User: What is the target, and where does the binder sit on it?

Reply: The target is the PDZ domain of the zebrafish serine protease HTRA1A. The site takes in an exposed strand, the loop leading into it, a neighbouring strand and the flanking helices.

User: This is the target sequence: AESYDRLARGRGTTKKRYIGVRMMTLTPSLSKELKGRLRDFPDITSGAYVIEVISKTPAAAGGLKEHDVIISINGQRISTATDVSAIIKKESSLRVVVRRGNE

And this is the starting minibinder, 73 residues long: SSPEEEAAVAEFLDHLLRLIRRLRAGEISQAEARAMARRERRRLHRKAPSFRPQPSWFNPDGEDGEADADDDQ

Structure prediction before any mutation:
């Protein structure tokens, strides 16, 4: 199954953009560990793993959930958390595709 | 990867998840959580050099979170 949200960019200041997600790059080793800890972690070895979605944020409003793996934003493949950060800085509107659980 | 690296990844994840639980519970501040996560990431890198995560420590207070990775280099 796929789930995504529209991520809002921060407004009108020199402050960093904010979407409200804690994430890190998924690697095969991390994927193996998560599969052992989580009942439904998807069978995937790369992407941006969502550690936590902060409540009352654009990410939460858009439906992003803990343990999602972001695989694409605006049609661009996501392999690392840095890829996500780079797109957030450039784009005003985000369509996020994730892998979530055993769909 | 070696058994030692797999154990280091497991320990890292365990510590990180507990740290986030404590942050949600209000037991530690966002600044404390970032510092603790940096320490855990450095420990993982030393123990599992072939494990190359690119953590963007994300933006819990409006930051990208990438600065922590840069500070370790």
């Amino acid at each position: 199954a796929e789930s995504y949200d529209r991520l809002a960019r921060g407004r009108g200041t020199t402050k960093k953009r904010y979407i409200g997600v804690r994430m890190m790059t998924l690697t095969p080793s991390l994927s193996k560990e998560l599969k052992g800890r989580l009942r439904d972690f998807p069978d995937i070895t790369s992407g941006a793993y969502v550690i936590e979605v902060i409540s009352k944020t654009p990410a939460a409003a858009g439906g992003l959930k803990e343990h999602d793996v972001i695989i694409s934003i605006n049609g661009q493949r996501i392999s690392t958390a840095t890829d996500v950060s780079a797109i957030i800085k450039k784009e005003s509107s985000l369509r996020v595709v994730v892998r979530r659980g055993n769909e | 990867s070696s058994p030692e690296e797999e154990a280091a990844v497991a320990e890292f994840l365990d510590h990180l998840l507990r740290l986030i639980r404590r942050l949600r519970a209000g037991e530690i501040s966002q600044a404390e959580a970032r510092a603790m996560a940096r320490r855990e990431r450095r420990r993982l890198h030393r123990k599992a050099p072939s494990f190359r995560p690119q953590p963007s420590w994300f933006n819990p207070d409006g930051e990208d979170g990438e600065a922590d990775a840069d500070d370790d280099q």

How do they meet?

Reply: The binder's first helix lies against the target helix running from Ser29 to Arg37, while a short binder strand lies near target Val21 to Thr25. Every structure and every effect on binding here is a computational prediction, not a measurement. Each step makes one change to the parent, meaning the best binder so far.

User: Would the L13D variant outcompete the starting design for the target?

Reply: No, it is predicted to lose by a wide margin. Leu13, on the binder's first helix, rests against target Leu30, Leu34 and Arg37. With aspartate, no reliable bound arrangement emerges, probably because a short, charged side chain is poorly suited to covering two leucines.

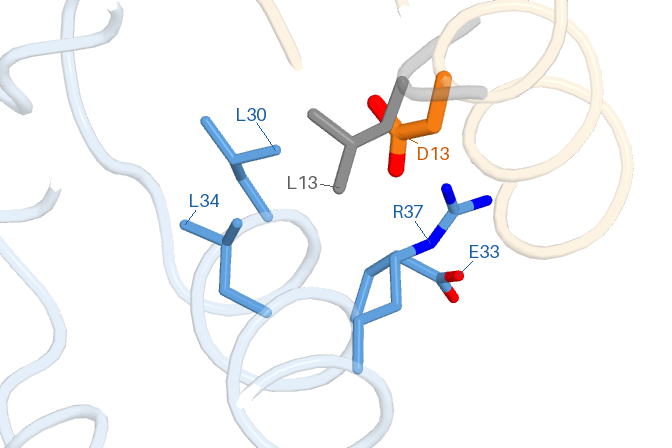
L13D laid onto the parent's pose, with the old side chain gray, the new one orange, and target Leu30, Glu33, Leu34 and Arg37 blue. These views use one predicted model apiece and draw its polar contacts as dashes; some don't hold up in repeat predictions, and the text doesn't count them.

User: Would you expect L13Y to loosen the binder's hold?

Reply: Yes, the predicted hold loosens greatly, and again the binder cannot be placed with confidence. Tyrosine offers nonpolar surface, but its large ring and hydroxyl may not fit where leucine does.

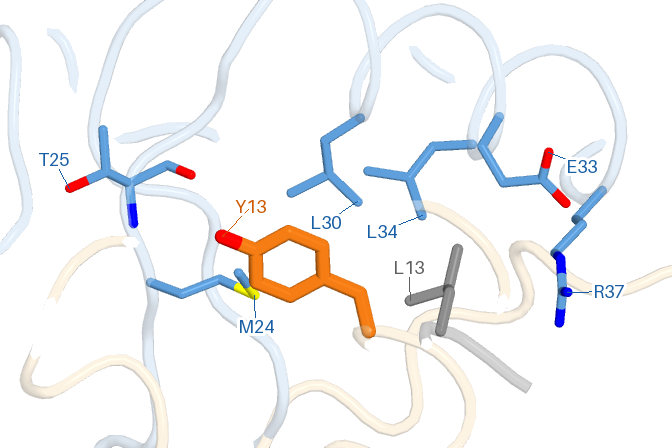
L13Y laid onto the parent's pose, near target Met24, Leu30, Leu34 and Arg37.

User: Tell me whether F58P improves affinity.

Reply: No, computed affinity is steady. Phe58, on the binder's strand, touches target Val21, Arg22 and Met23. Proline keeps Val21 and Arg22 as the binder shifts, suggesting that the aromatic ring is dispensable in this parent. The change is not kept.

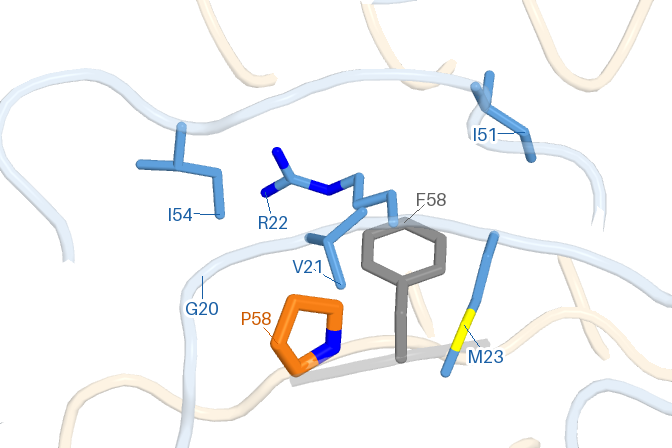
F58P with target Val21, Arg22 and Met23.

User: Does the binder bind better with F58D?

Reply: No, it is modelled as about the same. The binder moves, and aspartate lies against target Tyr18 in place of the ring's former partners. The trade appears even, and the starting design remains the parent.

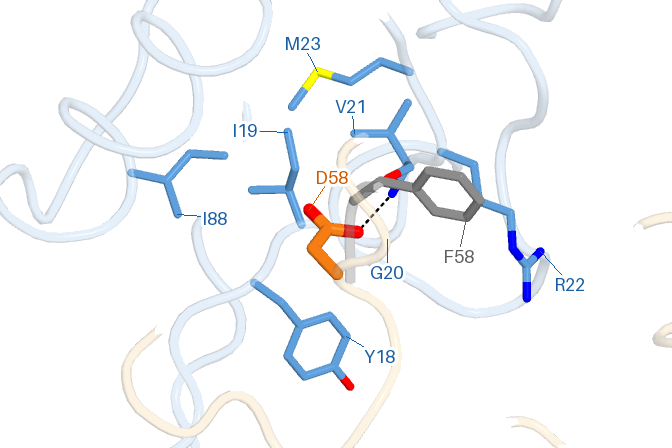
F58D with the target stretch from Tyr18 to Met23.

User: True or false: the A10Q variant binds less tightly than the parent.

Reply: True, it is predicted to bind less tightly. Binder Ala10 sits against target Glu33, and its backbone hydrogen-bonds to target Arg37. The glutamine variant has no dependable pose; the helices may approach too closely here for a longer side chain.

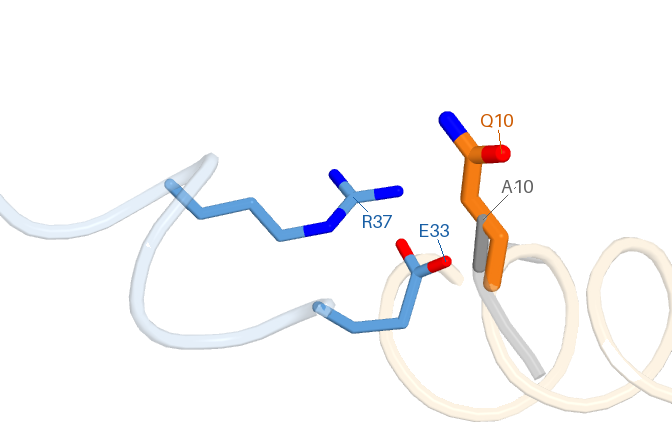
A10Q with target Glu33 and Arg37.

User: Would P60I outcompete the parent?

Reply: Plausibly not; the predictions look evenly matched. Pro60, in the loop after the binder's strand, only grazes target Tyr18, Arg22 and Ile54. Isoleucine settles against Tyr18 and Ile54, but binder Ala10 loses target Glu33 and binder Leu13 loses target Leu34. The gains and losses may cancel, and the parent stays.

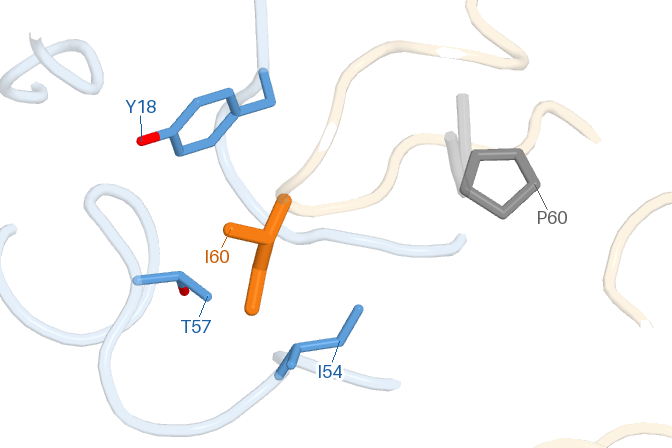
P60I with target Tyr18, Ile54 and Thr57, the old binder laid onto the new pose.

User: Would you expect S56V to loosen the hold?

Reply: No, the modelled hold tightens. Ser56, on the binder's strand, touches target Ala81 and hydrogen-bonds to target Ser85. Valine instead meets target Met24 in a shifted pose. Binder Trp57 gains packing and a backbone hydrogen bond with target Met23, and binder Leu23 reaches target Arg22. Valine is nonpolar and favors extended backbones, which may help the strands pair. S56V is carried forward.

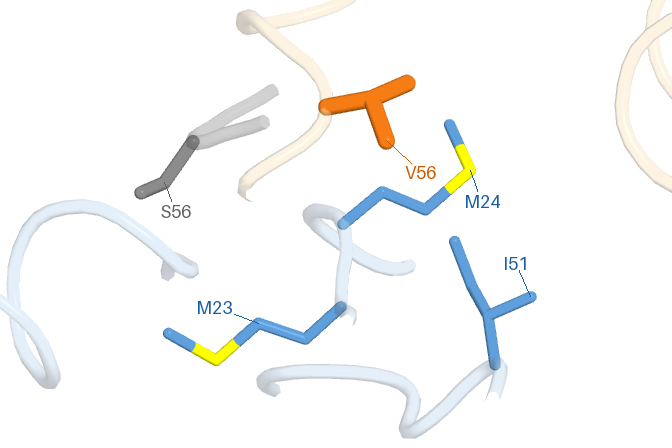
S56V with target Met23, Met24 and Ile51, the old binder laid onto the new pose.

User: On this new parent, does F58D improve affinity?

Reply: No, predicted affinity drops. Binder residue 58 trades target Arg22 for Tyr18, and the pose moves. The binder gains contacts with target Leu30 and Lys32, but its Trp57 lets go of target Met23 and Ala81. Losing the backbone bond to Met23 may outweigh those gains.

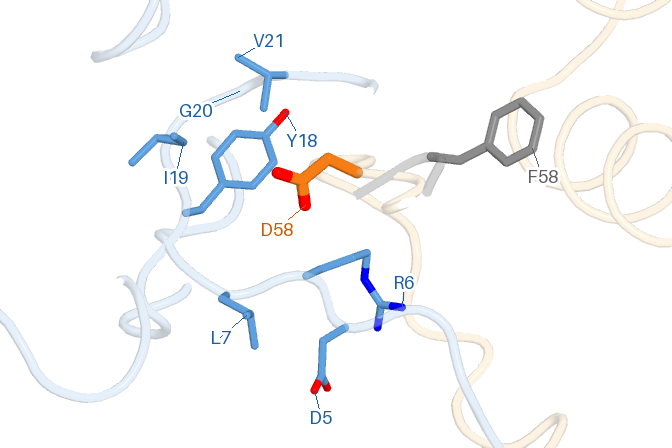
F58D with target Tyr18, Ile19, Gly20 and Val21.

User: Does the binder bind better with E6M?

Reply: No, it is expected to bind far worse. Glu6, early in the binder's first helix, forms a salt bridge with target Lys32. Uncharged methionine cannot replace that pairing, which may be why no convincing complex appears.

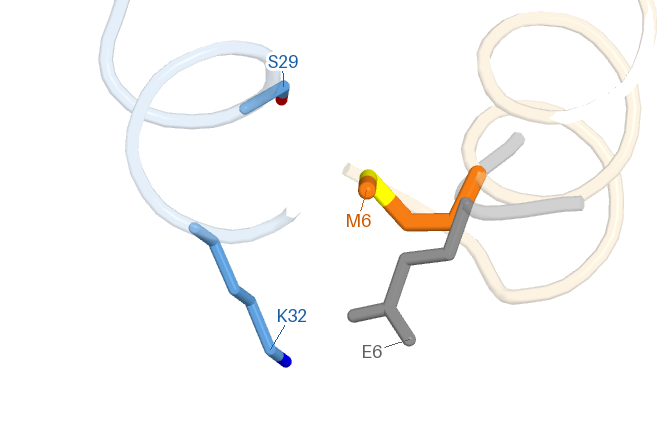
E6M laid onto the parent's pose, beside target Ser29 and Lys32.

User: True or false: F58Q binds less tightly than the parent.

Reply: True, much less tightly in the prediction. Where phenylalanine touches target Arg22, glutamine meets target Tyr18, Val21 and Ile88, with hydrogen bonds to the target backbone from Ile19 to Val21. As the binder shifts, its Val56 takes over target Met23 and Ala81 from its Trp57. These contacts look reasonable and do not explain so large a loss.

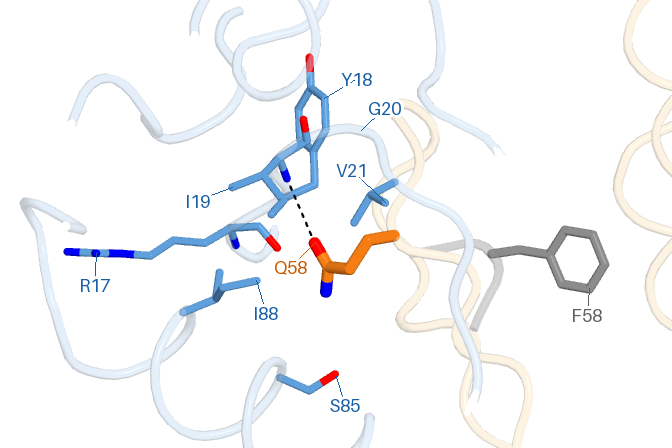
F58Q with target Tyr18 to Val21 and Ile88, the old binder laid onto the new pose.

User: Would A10W outcompete the parent?

Reply: No, it is predicted to lose heavily. In the parent, the backbone of binder Ala10 hydrogen-bonds to target Arg37; with tryptophan, the binder's placement is uncertain. Together with the glutamine result, this suggests there is little room here.

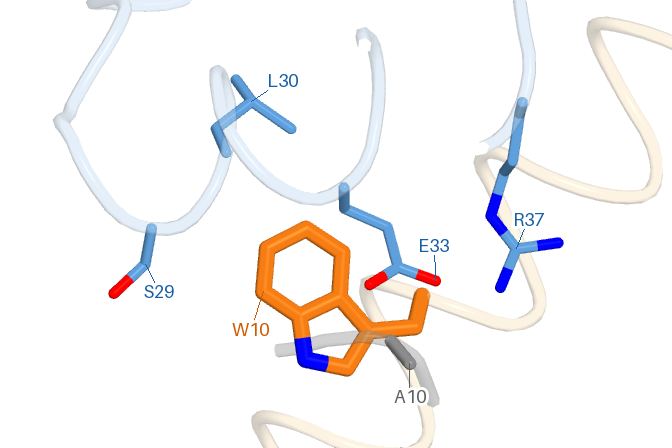
A10W with target Ser29, Leu30, Glu33 and Arg37.

User: Would you expect P55V to loosen the hold?

Reply: No, the computed hold tightens greatly. Proline and valine alike only brush target Met23 and Met24 from the binder's strand, but the pose changes. Binder Glu5 gains packing and a hydrogen bond with target Ser29, and binder Glu6 leans on target Lys32, while binder Leu13 leaves target Leu30, Glu33 and Leu34. The benefit is probably indirect: replacing proline frees the backbone and restores an amide hydrogen, which may allow a more regular strand. P55V joins S56V in the parent.

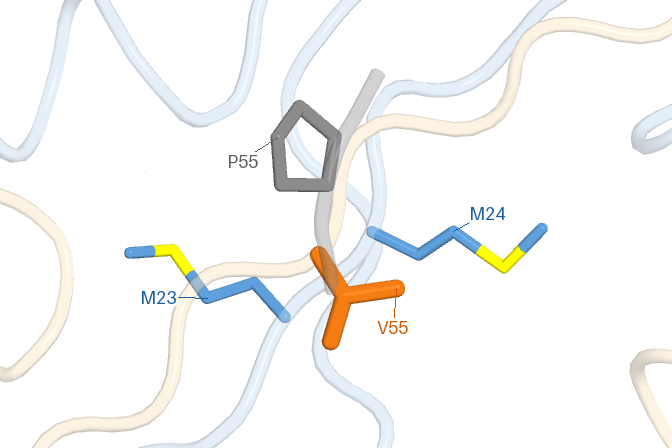
P55V with target Met23 and Met24.

User: Tell me whether E5Q improves affinity.

Reply: No, modelled affinity drops. Glutamine, near the start of the binder's helix, keeps the hydrogen bond to target Ser29 but no longer packs against it. The side chains are similar in size, so either that packing or the negative charge may matter.

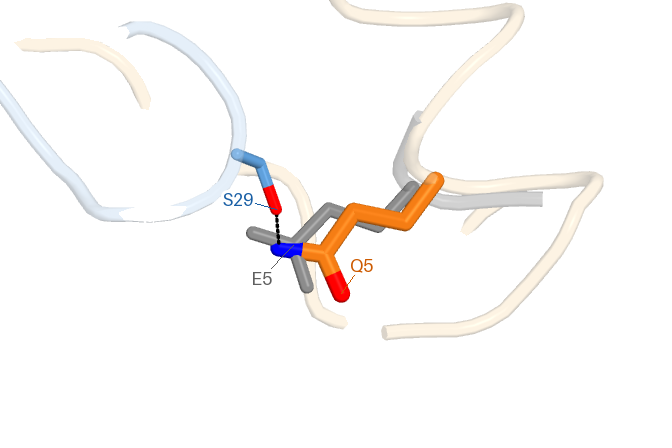
E5Q with target Ser29.

User: Does the binder bind better with D14Q?

Reply: No, predicted binding is far worse. Asp14, on the same binder helix, forms a salt bridge with target Arg37. Neutral glutamine leaves no trustworthy pose, suggesting that the charge pair helps anchor the helix.

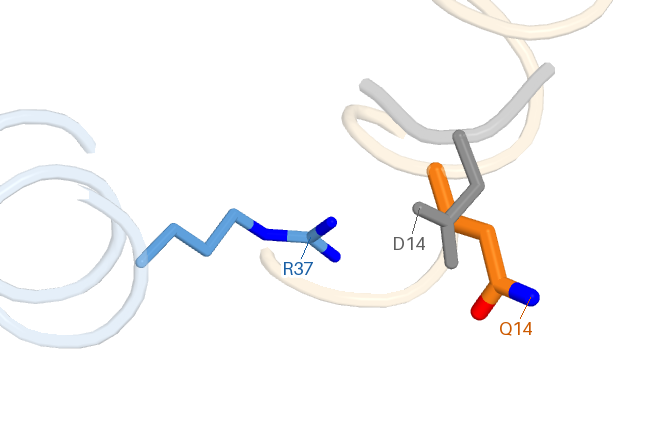
D14Q with target Arg37.

User: True or false: P60L binds less tightly than the parent.

Reply: True, it is expected to bind far less tightly. Binder Pro60 now nestles against target Tyr18, Ile54 and Thr57, and the leucine variant cannot be reliably positioned. Isoleucine is tolerated in the starting design, where proline hardly reaches the target, so the compact ring may matter only once this loop sits close.

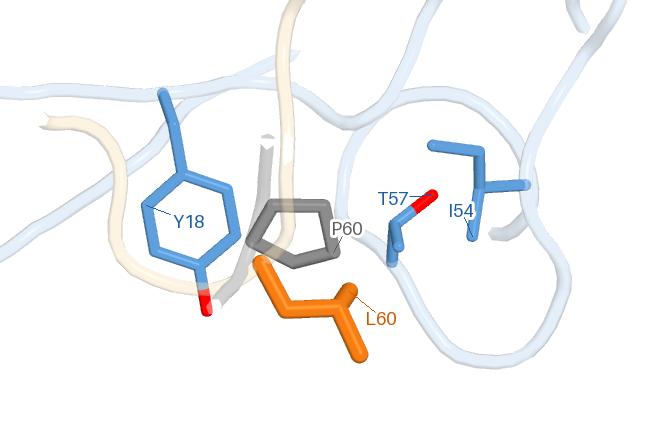
P60L with target Tyr18, Ile54 and Thr57.

User: Would F58D outcompete the current parent?

Reply: Yes, the prediction is that it would. Here binder Phe58 touches target Ile19, Val21, Met23, Ser85 and Ile88, and shares a backbone hydrogen bond with Val21. Aspartate keeps that bond, adds another with target Gly20 and rests on target Tyr18, while its side chain hydrogen-bonds to the backbone of Ile19 and Gly20.

It may be mimicking the terminal carboxylate that PDZ domains typically hold in this loop. The same change is neutral in the starting design and harmful with S56V alone, so its benefit appears to depend on the strand's placement after P55V. F58D is carried forward.

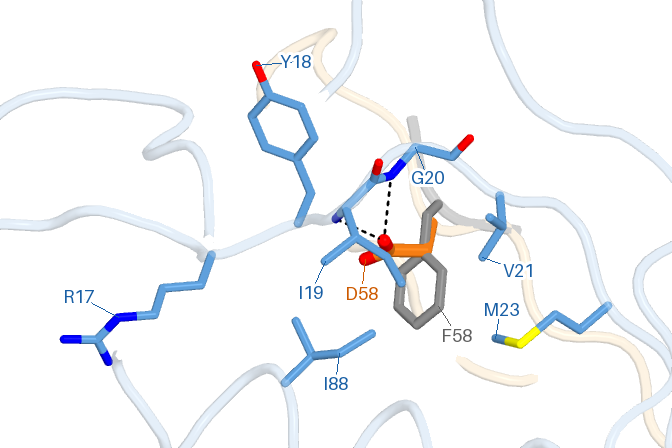
F58D with target Tyr18, Ile19, Gly20, Val21, Met23 and Ile88.

User: Would you expect L13V to loosen the hold?

Reply: Yes, the predicted hold loosens sharply. Binder Leu13 touches target Arg37, and valine touches both Arg37 and Glu33. The binder picks up contacts with target Met24 and Ser29 elsewhere, but its Glu5 loses Ser29 and its Glu6 stops packing against target Lys32. Shorter and less suited to a helix, valine may disturb how that end is seated. Leucine stays.

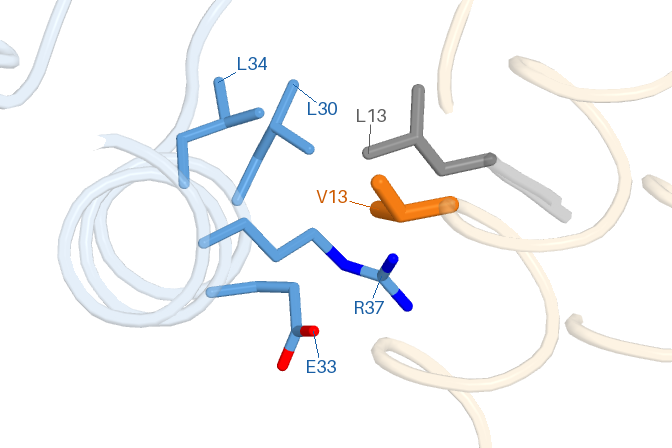
L13V with target Leu30, Glu33, Leu34 and Arg37.

User: Which design is best overall?

Reply: The one carrying P55V, S56V and F58D, which has a confidently modelled interface and is predicted to bind far better than the start.

Its sequence is: SSPEEEAAVAEFLDHLLRLIRRLRAGEISQAEARAMARRERRRLHRKAPSFRPQVVWDNPDGEDGEADADDDQ

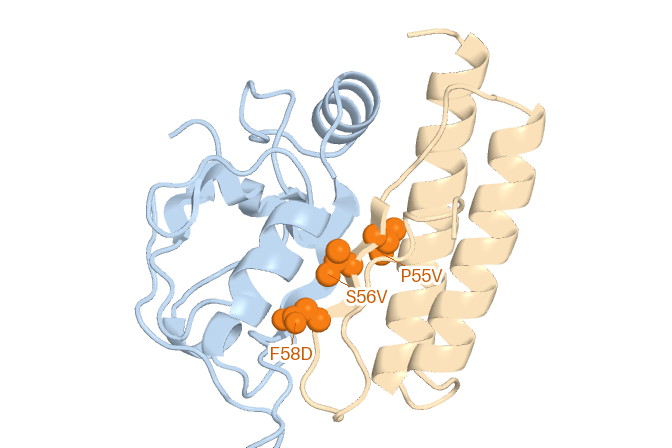
The whole final complex, with the target pale blue, the binder pale orange, and side chains that differ from the start as orange spheres.

User: What does this target want from a binder?

Reply: The predictions favor a helix held by charged residues: binder Glu5 at target Ser29, Glu6 at target Lys32 and Asp14 at target Arg37. Among these, they favor a small alanine at binder position 10 and leucine at 13. Binder Val9, Phe12, Leu16 and Ile20 add nonpolar packing, though no step varies them.

They also favor a strand that pairs with the target's backbone, with binder Gln54 beside target Thr25 and binder Val56 beside target Met23. Valine suits binder positions 55 and 56. With both in place, aspartate at 58 suits the target's Ile19 and Gly20 backbone, and proline at 60 fits against target Tyr18, Ile54 and Thr57.

On the binder, they disfavor neutralizing those helix acids, enlarging Ala10, swapping Leu13 for a charged, aromatic or shorter side chain, and keeping proline at 55. Glutamine at 58 and leucine at 60 also fare poorly where tried, and changes at those positions are best judged afresh whenever the pose moves.